User: What is the target, and where does the binder sit on it?

Reply: It is a death domain-containing protein from Percomorphaceae fish, possibly just one domain of it. The site is mostly helical, a hydrophobic patch bordered by charged side chains and a loop.

User: Here are the sequences.

Target: MSTDVPAVPPRPNGDDCRLPDSVLQNVPSDRELSRLASRLGAEWEMVLLDLGVSAEALYRCRSDHSLNTQAAALASLVLWRRSEGRKATLGRLLRSLEAAGVHPSVLEDAVMC

Starting minibinder, 90 residues: NKEEEEEAKILKLIIDIITLIIKLEALFGGDDGDEGDPDEDDMILVKIILLELYVDELEEEGPDDEAIRKLIEIIKKMVEIFKEKFKKRQ

In silico complex, binder last:
């Protein structure tokens, strides 16, 4: 038995998301976005639209990477991050993923890997 | 078998790298008269980021083989050239 860990009470909220609030305020790295893009399915366009990427920008990414859906998704995520700057946080990304029906474990695996 | 699958993954990665280099050369090979086109600059930047990610993956996942090491070295030099050309467009 070890009791030398901090005495922080369990958080009742966020049982589905294992990422702490401090991590969710970070802007995702190139590697994290790449791993996310590899794990997104057909939902990737809806996620990007909810994040505020225009349909025109998505069309360009699809056309530019027409043989590689993963690269198209990654390109769109990078454009989002570039356009939003410090506001392009993992927390913001999590909200749009959840709105598109993507389970939080998809983002968790991309970050914690 | 695993060895064939791993070799196929590495070959695909190399092809993707070469494809990005070709596309970047084509984008930079045009006249500089379109400097300051933000949509084109966004697409160039994305390709440079993808290229760096794929080169890192090749270095981490690829065979420890003299030919691959030399290829990575050449491509990293090309990435730096693309970055400098991109800065000049800014």

How do they meet?

Reply: All structures here are computed, and every statement about binding is a prediction from a modeled interface, not a measurement. The binder's helix 2 lies across target L74, A75, V78 and L79, with salt bridges to target R31, R60, D64 and R82. Each trial mutates the binder and is compared with the baseline, the best design so far.

User: What does K47Y do in helix 2?

Reply: Predicted affinity decreases. K47 forms a salt bridge with target D64, whereas tyrosine only grazes D64 and H65, and binder M43 loses contact with target L79. The positive charge probably matters here.

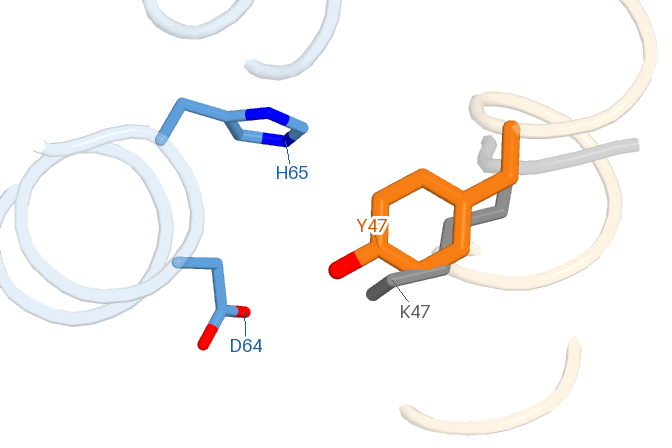
K47Y beside target D64 and H65, with the old side chain gray, the new one orange and target residues blue. The close-ups each come from a single predicted structure, whose polar contacts are dashed; the description keeps to bonds found in a majority of the models.

User: And L53M, further along that helix?

Reply: It is predicted to be tolerated. Leucine rests against target D30 and R31; methionine, similarly sized and nonpolar, keeps D30 and reaches L74 instead of R31. Other contacts shift without net benefit, so leucine stays.

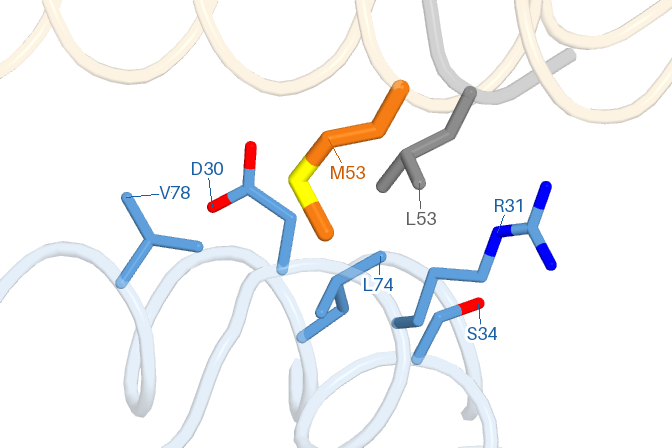
L53M with target D30, R31, S34, L74 and V78.

User: What about M43V?

Reply: It comes out behind in the prediction. Methionine packs against target L79, while valine merely brushes R60 and D64, and binder D39 loses its salt bridge to target R60. Valine seems too short to reach the leucine.

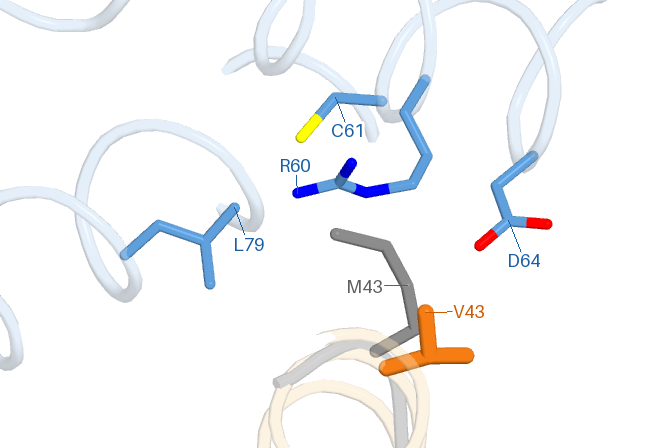
M43V with target R60, C61, D64 and L79.

User: How does K2P fare in helix 1?

Reply: Predicted affinity is about unchanged. Neither residue makes steady contact with the target, and a helix often accommodates proline at its start. The baseline keeps lysine.

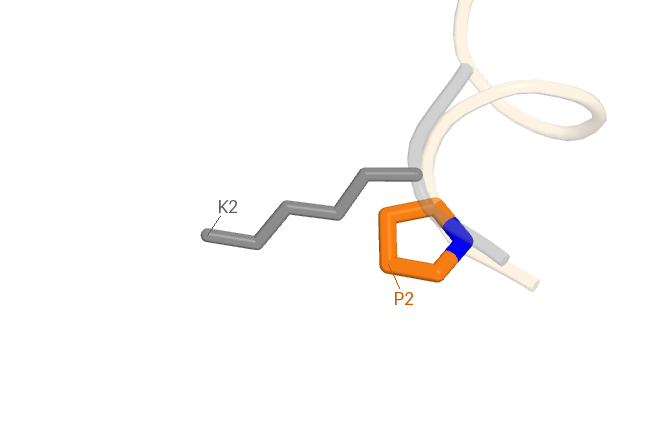
K2P, with the old binder laid onto the new pose and no target residue close enough to draw.

User: What happens with V46M?

Reply: Predicted affinity falls sharply. Valine nestles among target A75, V78 and L79, and with methionine the binder cannot be placed confidently. The space probably suits only a compact side chain.

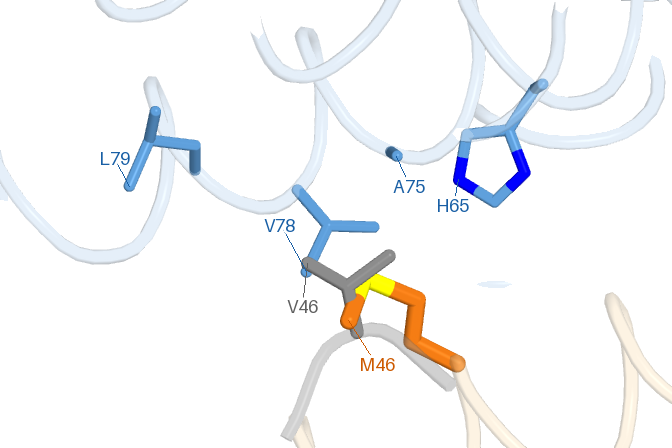
V46M with target H65, A75, V78 and L79.

User: And D42W?

Reply: It is inferior by the score. Aspartate touches target L79 and pairs with R82. Tryptophan lies against target C61 and L79 but gives up the salt bridge, and binder M43 comes off L79. The added bulk apparently cannot make up for those losses.

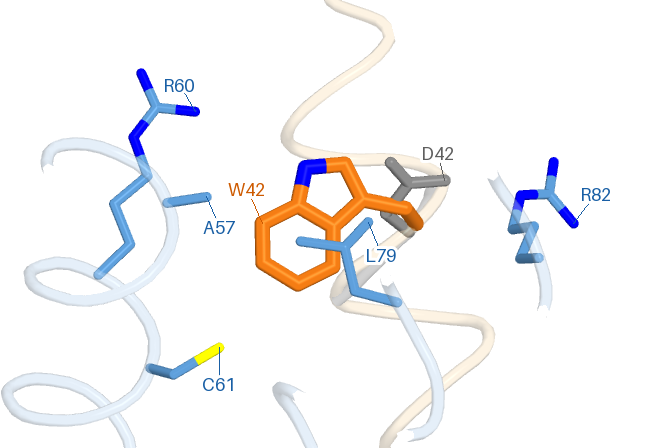
D42W with target A57, R60, C61, L79 and R82.

User: What does L50P do?

Reply: It is predicted to be highly damaging. Leucine packs against target L74, and the proline variant has no reliable pose. Proline lacks the backbone NH needed within a helix, so it likely distorts helix 2.

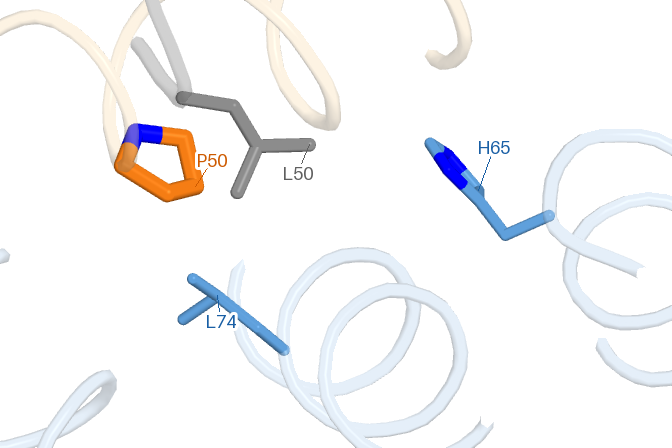
L50P laid onto the earlier design's pose, with target H65 and L74.

User: And L50V at the same position?

Reply: It comes out level in the prediction. Valine keeps the contact with target L74 and adds A75, suggesting that a smaller aliphatic residue can serve if the helix holds. Leucine is retained.

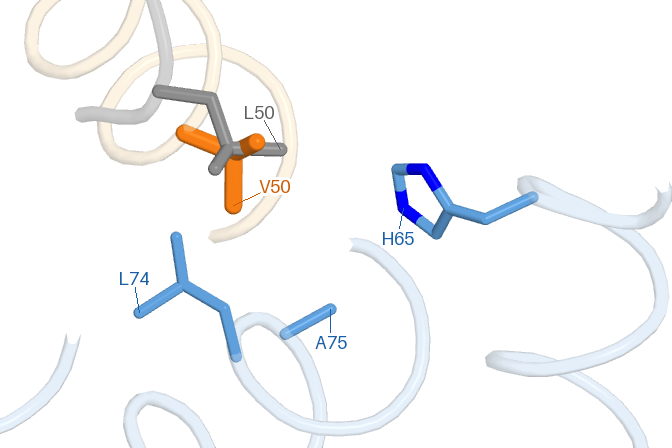
L50V with target H65, L74 and A75.

User: How about L53N?

Reply: Predicted affinity falls. Asparagine trades leucine's packing on target D30 and R31 for a hydrogen bond to S34. Binder E60 also loses its salt bridge to target R31, and binder M43 its contact with L79. Nonpolar packing seems worth more here than the hydrogen bond.

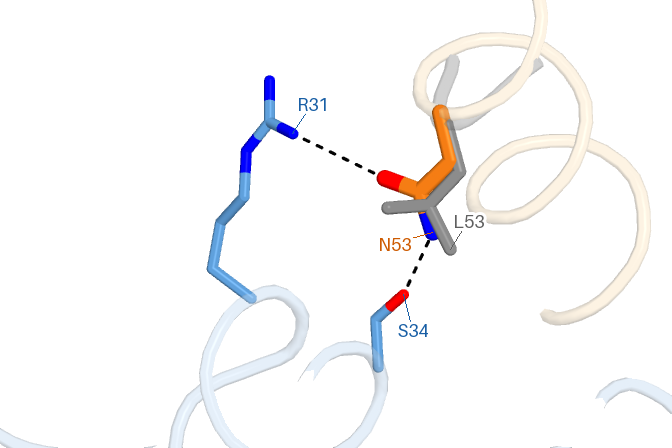
L53N with target R31 and S34, the old binder laid onto the new pose.

User: What does M43Y give?

Reply: Predicted affinity increases, and this becomes the baseline. Tyrosine keeps methionine's contact with target L79 and also lies against R60, plausibly because its broad ring can span both. Binder E40 replaces D39 as the partner of target R60, binder D16 gains a hydrogen bond to target N68, and binder D56 loses its salt bridge to target R31.

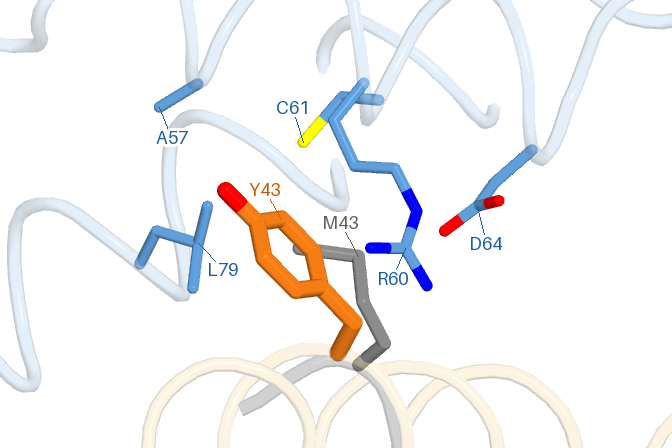
M43Y with target A57, R60, C61, D64 and L79.

User: And D16T, in helix 1?

Reply: It is predicted to be strongly advantageous, and it joins M43Y in the baseline. Both aspartate and threonine hydrogen-bond to N68 in the target's loop. Binder K12 now packs against target N68 and binder Y54 against target A71, while binder K23 loses its hydrogen bond to the backbone of target D64. A neutral side chain may be easier to bury, though the contacts don't fully explain so large a gain.

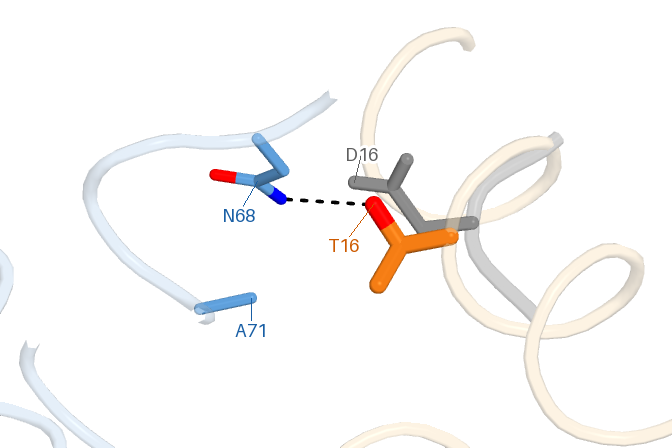
D16T with target N68 and A71.

User: What about I49V, back in helix 2?

Reply: Predicted affinity holds steady. Both side chains pack against target V78, so isoleucine's extra carbon seems dispensable. The mutation is not carried forward.

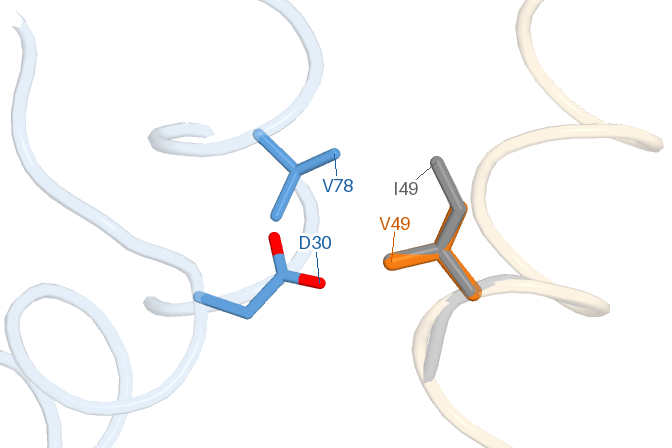
I49V with target D30 and V78.

User: How does E40L do?

Reply: The variant comes out behind in the prediction. Glutamate's salt bridge to target R60 gives way to a glancing contact, and binder V46 slips off target V78. An acid appears to suit this spot beside the arginine.

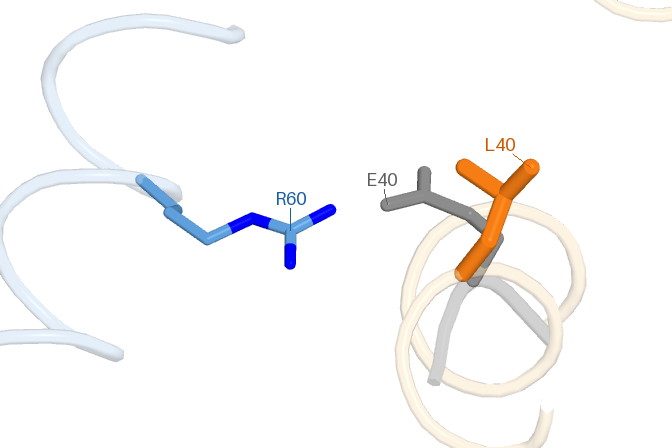
E40L with target R60.

User: And K12I?

Reply: It is about equal by the score. Lysine rests on target N68, which isoleucine hardly reaches, so that contact probably contributes little. Lysine stays.

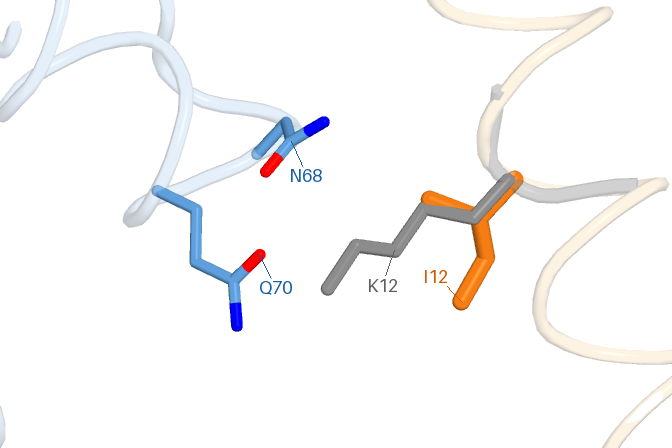
K12I with target N68 and Q70.

User: What does L53W do?

Reply: Predicted affinity decreases steeply. In this baseline, leucine packs against target D30, R31 and S34. Tryptophan keeps D30 but turns to L74 and V78, and binder Y54 loses contact with target L74. Since methionine reaches L74 harmlessly, the ring's bulk is the likely problem.

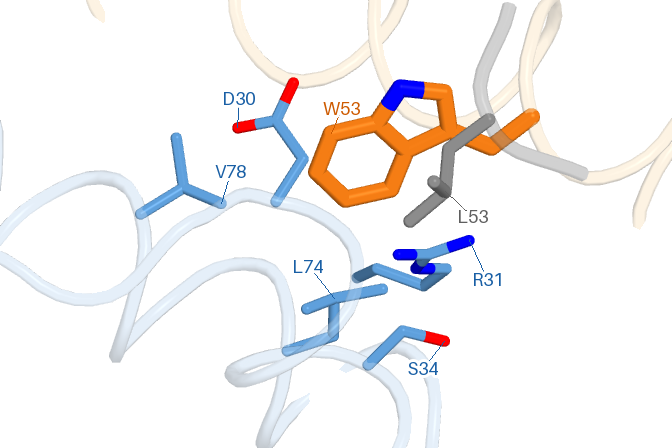
L53W with target D30, R31, S34, L74 and V78.

User: What about Y43N?

Reply: It is far inferior by the score. Tyrosine covers target R60 and L79, while asparagine leaves the binder without a dependable pose. Together with the valine result, this suggests the position needs reach and nonpolar surface.

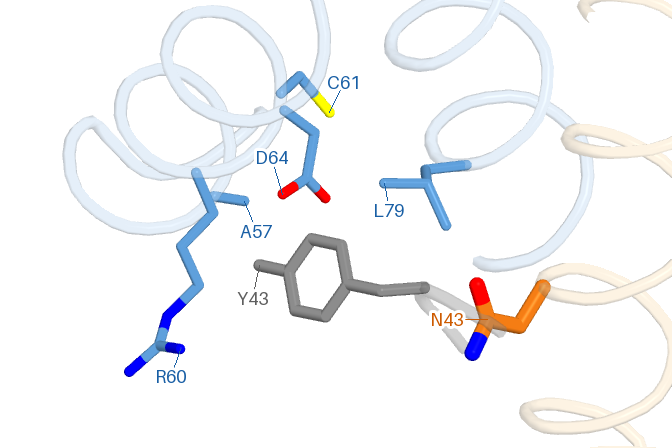
Y43N with target A57, R60, C61, D64 and L79.

User: And K12R?

Reply: The swap is predicted to be tolerated. Arginine keeps the charge but has no steady target contact, again suggesting that lysine's packing on target N68 matters little. The baseline stands.

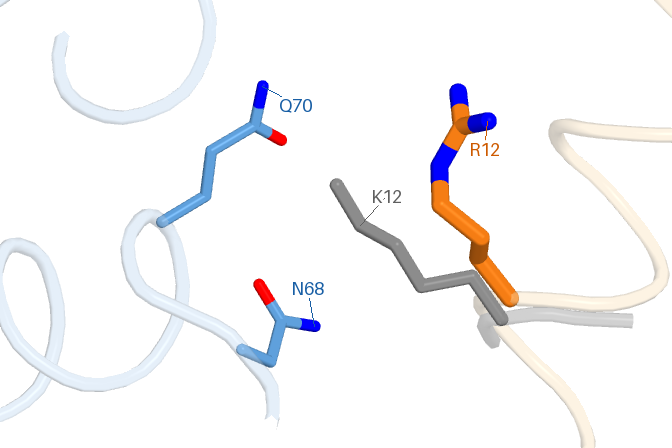
K12R with target N68 and Q70.

User: Which design is best overall?

Reply: The one carrying D16T/M43Y, which comes out far ahead of the start in the prediction and has a confidently modeled interface.

Its sequence: NKEEEEEAKILKLIITIITLIIKLEALFGGDDGDEGDPDEDDYILVKIILLELYVDELEEEGPDDEAIRKLIEIIKKMVEIFKEKFKKRQ

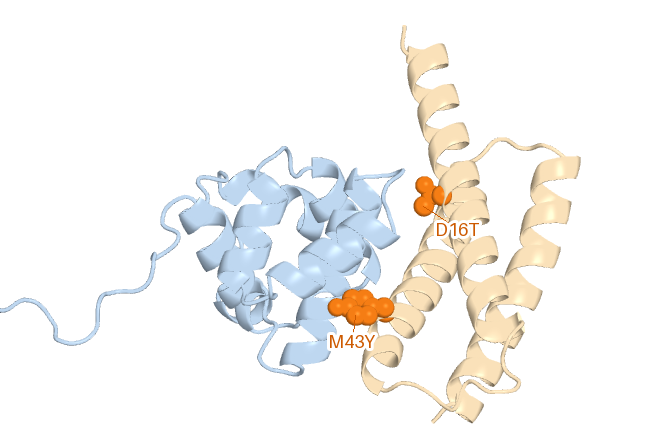
The final complex, with the target pale blue, the binder pale orange and the side chains of D16T/M43Y as orange spheres.

User: So what does this target want from a binder?

Reply: The predictions favor an unbroken helix 2 with well-sized nonpolar side chains over the target's hydrophobic patch. That means compact valine at binder position 46, isoleucine or valine at 49, leucine or valine at 50, and leucine or methionine at 53. At 43 they favor tyrosine, spanning target R60 and L79.

Around that core, they favor complementary charges: binder E40 for target R60, binder D42 for target R82, and binder K47 for target D64. In helix 1, threonine is preferred to aspartate at 16, facing target N68, while positions 2 and 12 accept the changes tried.

They argue against proline at 50, a longer side chain at 46, tryptophan or asparagine at 53, short residues at 43, and trading the salt bridges at 40, 42 or 47 for hydrophobic bulk.